Fitting a nanobody to the tube protein Hcp

An aspartate sits in a loop of Hcp, the type VI secretion system tube protein from the Bacteroidota/Chlorobiota group, and our starting nanobody surrounds it with hydrogen bonds. The structures and binding changes described here all come from prediction, not measurement.

Target sequence: MTDVYLYFHGPDVAGDSQDSENIGAIEIMSFSFGSDMPTTDARSYAGSGTTGKVHMSDFSFVKSTDSASVPLMKHCWIGTHFEKVLVKCYRAHNTGRIEYLNILLESCVVSDFLIGASSGVPTESVMLNYGKISLKYTDSEKLSGKGSANKQVIAYDRVQNLAG

Starting nanobody: EVQLVESGGGLVQAGGSLRLSCVASGITVENSQLAWYRQPPGNERDWVATIYSSNTLYADSVKGRFTVSRDNAKNTLYLQMNSLEPEDTATYYCWDARNLIWGQGTLVTVSS

Computed backbone of the complex, before any changes:
């Protein structure tokens, strides 16, 4: 059972998901992204620490070959800009399942598309360059009661170098 | 074998409303991810809205003014357009991203 669903919008690219809440989504096997703050200069100065500008990595994900593969290859070749890419993460809960992490990437380009196979359905590694990333985390224990969920939302705009 | 046929376009004055229809065959709208796009004169096609399952998403330029919906019994996708502005003038297309099928389009002209 797939726990992570991904969508491309503006233009749209559909996958093969038949999940009742995620019909037509791209089912992904894994994703990664990260950030780091260079701090080496801070350690060499007496009396105070200094931080540089945060480095935000591109977003990458892995999928099996599906209906999205050919369109995404073409979009990579022509440098298509996507308005939104949405990632929905689910986990088990005593009342079914819940969407505990939502990632929104804005102003995206498919910057890398790799496909390979060794002994089964081909898998693909896809890299997205994004302009802005937003994350929403929902505490699953708060969702099991009345609707007052604890939600944490952060964002980073790489074009303006602004956090929110 | 998959076909999408748009209708409902026409001339409307700014501030007015219009509802577009997209009748599908070869797929069921209930079990599909379907989208509306528009192509302003002399420009490229722009995404407008997408519907899948019970979820809808909109381009920022139309959010709050346009509503996408479907009628499963008629196998039809709708786009309700309110508070129309001259910049909404375009040919509107229905799109099935899984099968890579466009409709033929329906022209909407918004006069000032």
């Amino acid at each position: 059972m797939t726990d992570v669903y991904l969508y491309f919008h503006g233009p749209d690219v559909a996958g093969d998901s038949q999940d009742s809440e995620n019909i037509g989504a791209i089912e992904i096997m894994s994703f990664s992204f990260g950030s780091d703050m260079p701090t080496t200069d801070a350690r060499s100065y007496a009396g105070s620490g200094t931080t540089g500008k945060v480095h935000m990595s591109d977003f990458s994900f892995v999928k099996s070959t599906d209906s999205a593969s050919v369109p995404l290859m073409k979009h990579c070749w022509i440098g298509t800009h996507f308005e939104k890419v949405l990632v929905k993460c689910y986990r088990a809960h005593n009342t079914g399942r819940i969407e505990y992490l939502n990632i929104l990437l804005e102003s995206c380009v498919v910057s890398d598309f790799l496909i390979g196979a060794s002994s089964g359905v081909p898998t693909e590694s896809v890299m997205l360059n994004y302009g802005k990333i937003s994350l929403k985390y929902t505490d699953s224990e708060k969702l099991s009661g009345k609707g007052s969920a604890n939600k944490q939302v952060i964002a980073y705009d790489r074009v303006q170098n602004l956090a929110g | 074998e998959v076909q999408l046929v748009e209708s409902g376009g026409g001339l409307v004055q700014a501030g007015g409303s219009l509802r577009l229809s997209c009748v599908a065959s070869g797929i069921t709208v209930e079990n599909s991810q379907l989208a509306w796009y528009r192509q302003p004169p002399g420009n490229e096609r722009d995404w407008v809205a997408t519907i899948y399952s019970s979820n809808t998403l909109y381009a920022d330029s139309v959010k709050g003014r346009f509503t996408v919906s479907r009628d499963n019994a008629k196998n039809t996708l709708y786009l309700q357009m309110n508070s129309l502005e001259p910049e909404d003038t375009a040919t509107y297309y229905c799109w099935d991203a899984r099968n890579l099928i466009w409709g033929q389009g329906t022209l909407v002209t918004v006069s000032s």

Numbering runs sequentially along each chain, with no antibody scheme. The aspartate is Hcp's Asp12, and its partners are the binder's framework residues Tyr37 and Trp47, along with Thr50 in CDR2, the second binding loop. Each candidate is built on the baseline, the best design so far.

We begin with p.Arg98Tyr, replacing a CDR3 arginine that forms a salt bridge with Hcp's Asp16. If you make this mutation, predicted binding goes down. No reliable pose emerges, but losing the charge pair is a plausible cause.

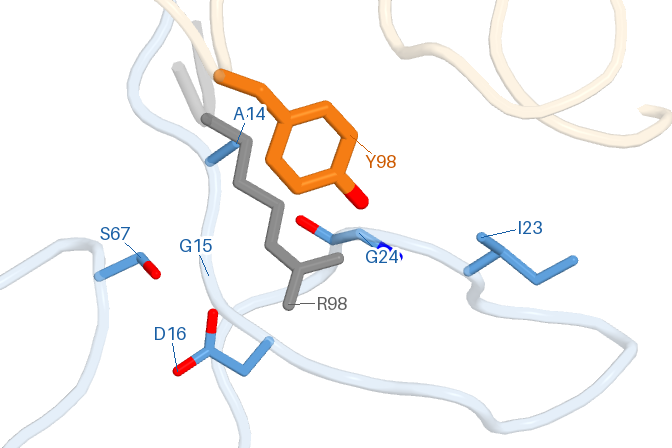
The p.Arg98Tyr site, with the old side chain gray, the new one orange, and Hcp residues including Asp16 and Ile23 blue. Each close-up shows one of several predicted models, with close polar atoms joined by dashes; the text follows the consensus of the predictions, so the two can differ.

In CDR1, p.Ala35His replaces an alanine that grazes Hcp's Asp12. Carrying it, the binder forms a weaker predicted interaction than the baseline does. Its placement is uncertain, though histidine may be too bulky here.

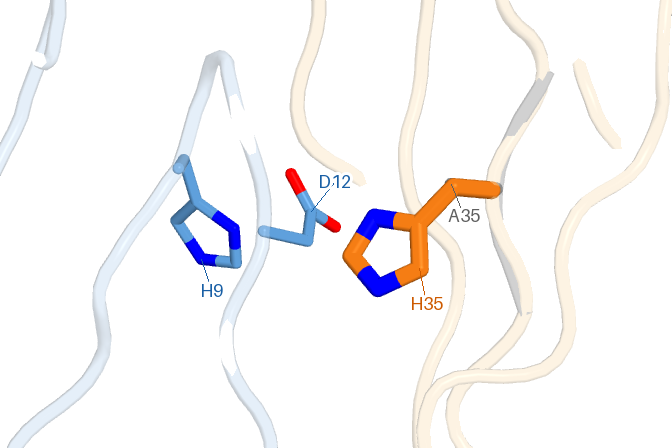
The p.Ala35His variant laid onto the earlier pose, beside Hcp's His9 and Asp12.

In CDR2, p.Tyr52Leu removes a tyrosine that rests against Hcp's Tyr7 and hydrogen-bonds to its Lys88. In this variant, the modelled hold is about unchanged, and the baseline stays. There is no dependable structure to explain the tolerance.

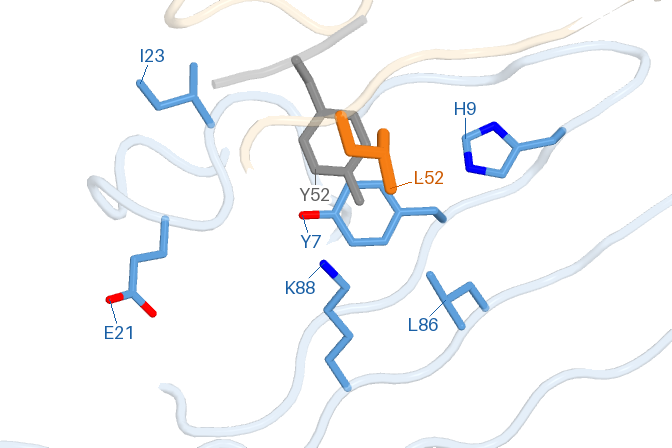
The p.Tyr52Leu site with Hcp's Tyr7, His9 and Lys88.

Next comes p.Ser32Glu + p.Tyr52Pro + p.Ser53Arg + p.Arg98Leu. Besides the binder's Tyr52 and Arg98, this replaces Ser32, which brushes Hcp's Ile23, and Ser53, which meets Hcp's Glu21 and hydrogen-bonds to its backbone at Ser20 and Ile23. Afterward, the binder is predicted to hold on more loosely than the baseline. The pose is unresolved, and no single mutation can be blamed.

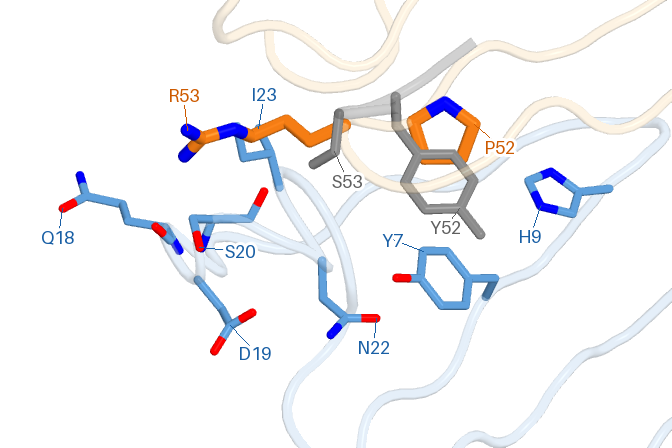
The p.Ser53Arg and p.Tyr52Pro mutations laid onto the earlier pose, near Hcp's Tyr7, Ser20 and Ile23.

The candidate p.Asn31Phe + p.Thr50Tyr + p.Tyr58Trp + p.Arg98Lys again alters the salt-bridging arginine. The binder's Thr50 touches Hcp's His9 and bonds to Asp12, while its Asn31 and Tyr58 skim Hcp's Ile23 and Lys84, respectively. After these mutations, computed affinity is lower. Crowding near the aspartate is possible, but no trustworthy pose confirms it.

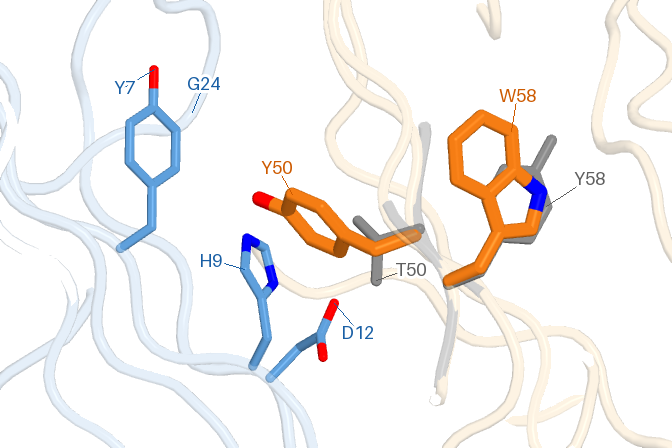
The p.Thr50Tyr and p.Tyr58Trp mutations laid onto the earlier pose, near Hcp's His9 and Asp12.

Back in CDR1, p.Gln33Tyr replaces a glutamine in only glancing contact with Hcp's Tyr7, His9, Asp12, Gly24 and their neighbors. Make this mutation and predicted binding goes up sharply, giving a new baseline. The ring lies against those named residues, and the tyrosine hydrogen-bonds to Hcp's His9 and Asp12. It probably fills space that glutamine occupied loosely. Elsewhere, the binder's Arg98 settles against Hcp's Ile23.

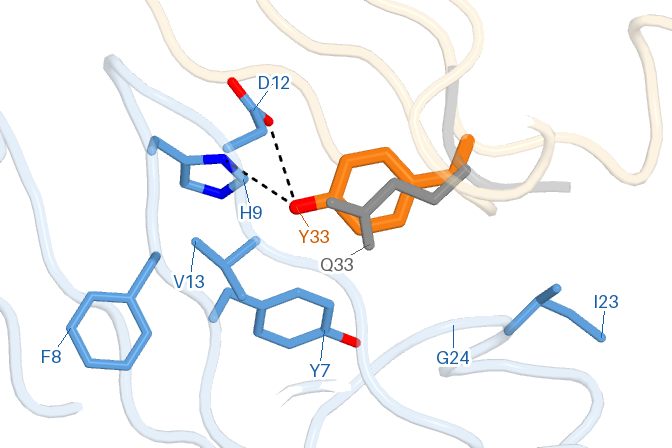
The p.Gln33Tyr site among Hcp's Tyr7, His9, Asp12 and Gly24.

With p.Tyr33Thr + p.Leu57Ile + p.Ala59Val + p.Ala97Arg, that tyrosine changes along with a leucine lying on Hcp's His9 and Leu86. The binder's Ala59 grazes Hcp's Glu83, and its Ala97 grazes Hcp's Asp12 and Ala14. Carrying this set, the binder forms a far weaker predicted interaction than the baseline does. The pose shifts: the new arginine pairs with Hcp's Asp12, the binder's Thr50 loses its bond there, and Thr33 makes no lasting contact. Losing the ring may contribute, but its effect is not isolated.

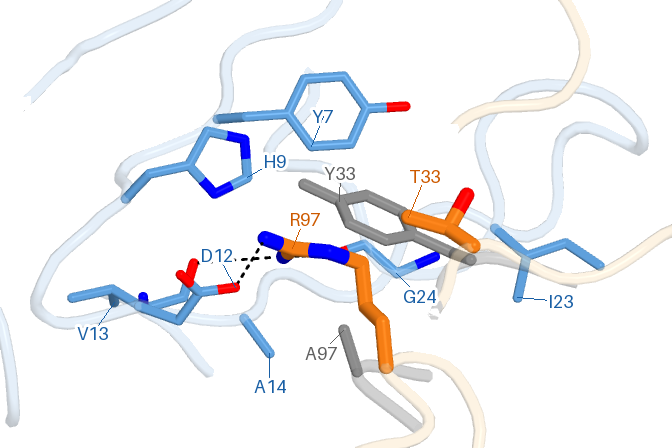
The p.Ala97Arg and p.Tyr33Thr sites near Hcp's Tyr7 and Asp12, with the old binder laid onto the new pose.

In CDR2, p.Asn55Asp replaces an asparagine hydrogen-bonded to Hcp's Lys88. In this variant, the computed hold is essentially unchanged, so the baseline stands. A salt bridge forms with that lysine, perhaps offset by repulsion from Hcp's nearby Glu99.

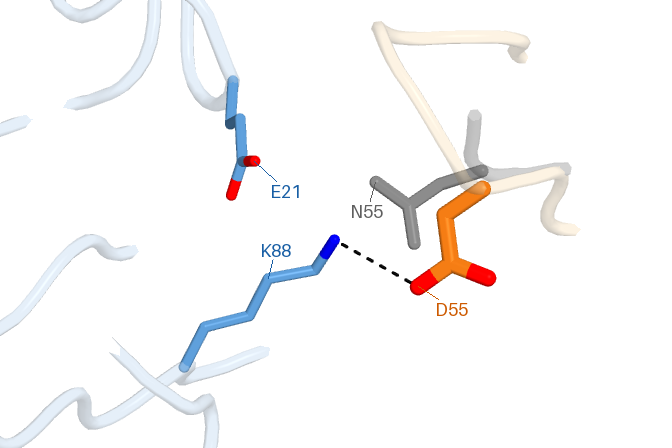
The p.Asn55Asp site with Hcp's Glu21 and Lys88.

In CDR3, p.Ala97Val enlarges the alanine that just reaches Hcp's Asp12 and Ala14. After this mutation, the binder is expected to hold on more tightly, and it becomes the baseline. Valine sits against both residues, suggesting a snugger fit. The binder's Tyr33 loses its hydrogen bonds, which hints that its value lies mainly in packing.

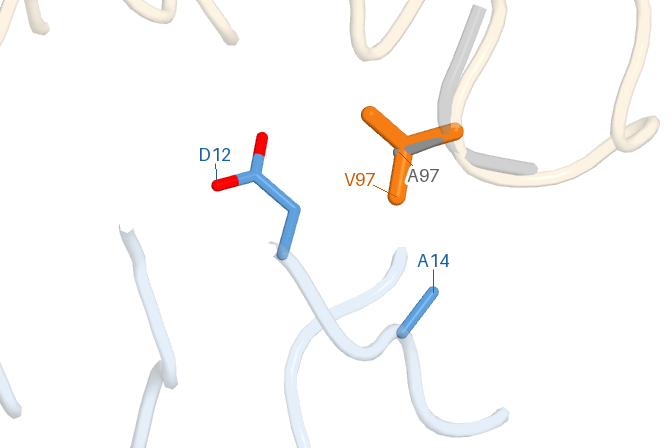
The p.Ala97Val site with Hcp's Asp12 and Ala14.

Tried alone, p.Leu57Ile reshapes a CDR2 side chain now resting on Hcp's His9 and Lys84. After the swap, predicted affinity is higher, and the mutation is kept. Isoleucine touches the same residues, while the binder's Tyr58 backbone gains a hydrogen bond to that lysine and its Thr50 presses against Hcp's Asp12. The loop may sit better, though the contacts leave the cause open.

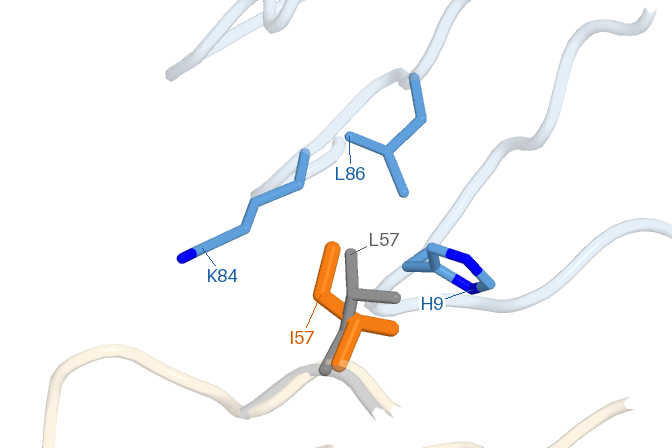
The p.Leu57Ile site with Hcp's His9, Lys84 and Leu86.

Next door, p.Thr56Ile changes a residue with no consistent contact with Hcp. If you make it, predicted binding stays put, as does the baseline. Isoleucine finds no partner either, which likely explains the indifference.

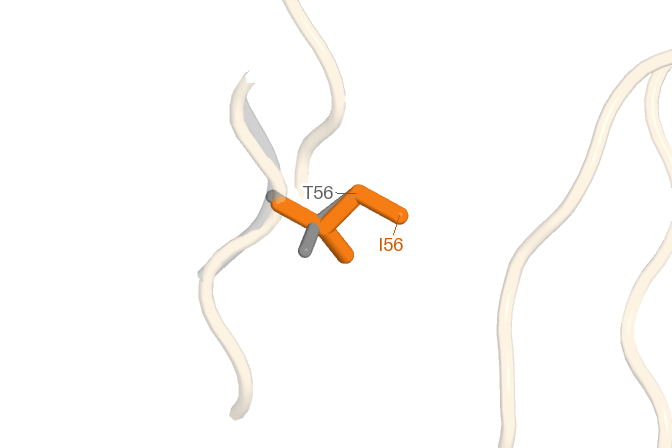
The p.Thr56Ile site, with no Hcp residue close enough to draw.

The mutation p.Ser53Asn replaces the serine that touches Hcp's Glu21 and now bonds to its backbone at Ser20, Glu21 and Ile23. Carrying it, the binder roughly matches the baseline in predicted binding, and it is not kept. Asparagine retains only the packing and backbone bond at Glu21, so the other bonds seem dispensable.

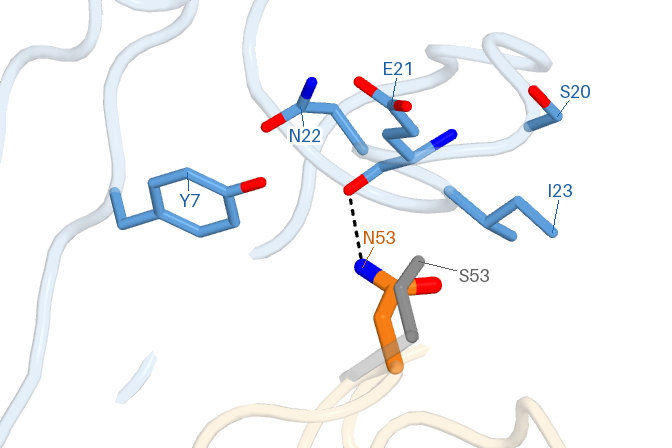
The p.Ser53Asn site with Hcp's Ser20, Glu21 and Ile23.

Now take p.Asn31Ser + p.Tyr33Phe + p.Ser53Leu + p.Ala59Thr. It changes that serine, the tyrosine lying across Hcp's Tyr7, His9, Ala14 and Gly24, and the residues skimming Hcp's Ile23 and Glu83. In this variant, the modelled hold is weaker. Phenylalanine keeps most ring contacts and threonine bonds to Hcp's Glu83, but leucine lacks serine's hydrogen bonds. The binder's backbone also loses bonds to Hcp's Glu83 and Lys84. These losses may add up.

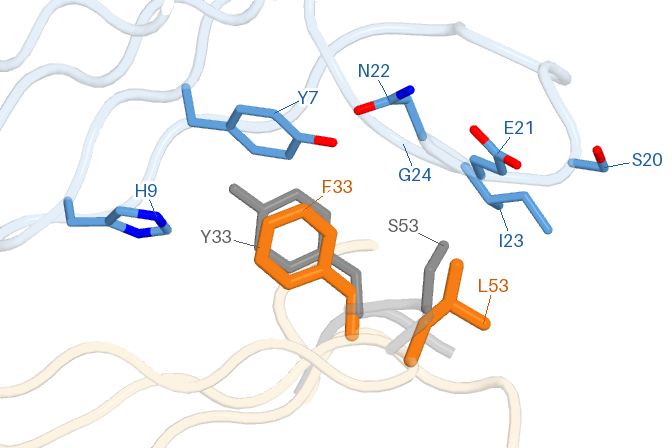
The p.Tyr33Phe and p.Ser53Leu sites with Hcp's Tyr7, His9 and Glu21.

In p.Tyr33Ser + p.Tyr52Leu + p.Ala59Asn + p.Val97Asn, the outgoing tyrosines both cover Hcp's Tyr7 and His9, the valine meets its Asp12 and Ala14, and the alanine brushes its Glu83. Afterward, the binder is predicted to hold on far more loosely than the baseline. No convincing pose is found, but removing so much packing together is a likely cause.

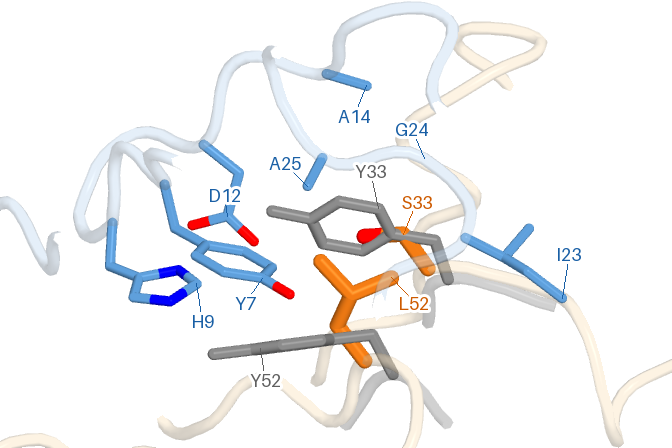
The p.Tyr33Ser and p.Tyr52Leu sites with Hcp's Tyr7, His9 and Asp12.

With p.Ile57Met, a flexible chain replaces the isoleucine against Hcp's His9 and Lys84. After this mutation, computed affinity is about the same, and isoleucine stays. Methionine also reaches Hcp's Leu86, while the binder's Tyr58 loses its backbone bond, possibly an even trade.

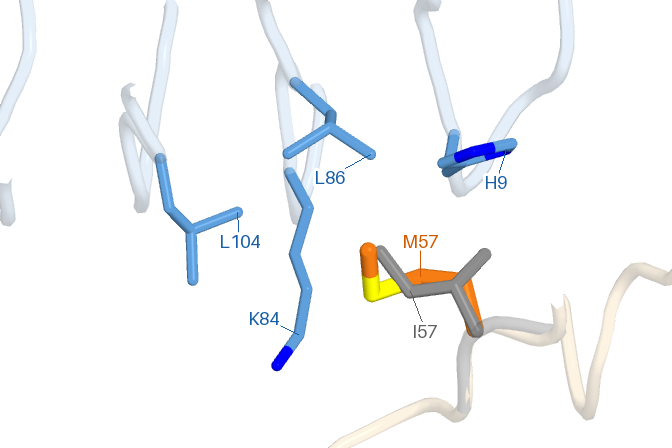
The p.Ile57Met site with Hcp's His9, Lys84 and Leu86.

Consider p.Asn31Arg + p.Tyr52Thr + p.Ser53Gly + p.Asn55Asp. In order, the old residues graze Hcp's Ile23, cover its Tyr7 and His9, bond to its backbone around Glu21, and bond to its Glu21 backbone and Lys88. If you make these mutations, predicted binding goes up, and all are kept. The arginine leans on Hcp's Ser20, the threonine on its Tyr7, and the aspartate forms a salt bridge with its Lys88, while glycine hardly makes contact. The binder's Tyr33 gains hydrogen bonds to Hcp's Asp12 and Phe8 backbone. Smaller CDR2 side chains may let the interface settle, but credit belongs to the set, especially as p.Asn55Asp alone was neutral earlier.

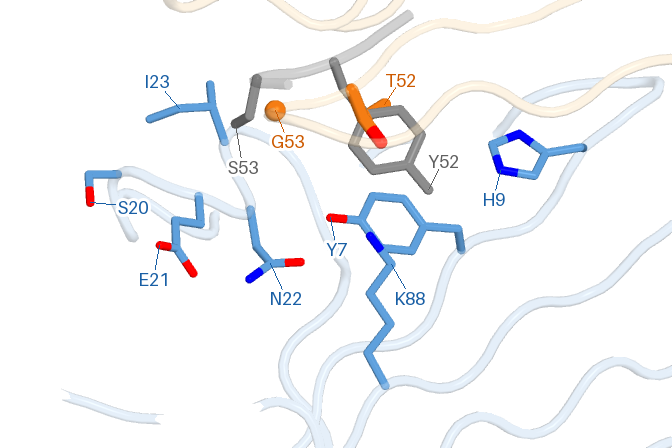
The p.Tyr52Thr and p.Ser53Gly sites with Hcp's Tyr7, Glu21 and Lys88.

This is the best design overall, with a confidently modelled interface and far better predicted binding than the start. It carries p.Asn31Arg + p.Gln33Tyr + p.Tyr52Thr + p.Ser53Gly + p.Asn55Asp + p.Leu57Ile + p.Ala97Val.

Final sequence: EVQLVESGGGLVQAGGSLRLSCVASGITVERSYLAWYRQPPGNERDWVATITGSDTIYADSVKGRFTVSRDNAKNTLYLQMNSLEPEDTATYYCWDVRNLIWGQGTLVTVSS

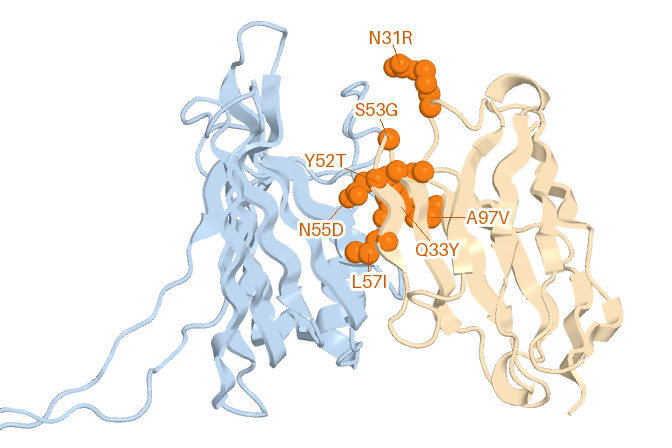
The final complex, with Hcp pale blue, the binder pale orange, and side chains that differ from the start as orange spheres.

The predictions favor a binder that keeps Tyr37, Trp47 and Thr50 hydrogen-bonded to Hcp's Asp12 and packs closely around it. The clearest gain comes from tyrosine at binder position 33, spanning Hcp's Tyr7, His9 and Gly24. Valine suits position 97, and isoleucine or methionine suits 57. The binder's Asp55 and Asp60 pair with Hcp's Lys88 and Lys84, though a new salt bridge alone promises no gain. Small residues at binder positions 52 and 53 are favored in company with Arg31 and Asp55.

On the binder, the predictions argue against histidine at 35, tyrosine in place of Arg98 and, less certainly, a bulky residue at 50. They most strongly disfavor combinations that trade the ring at 33 for a small polar side chain.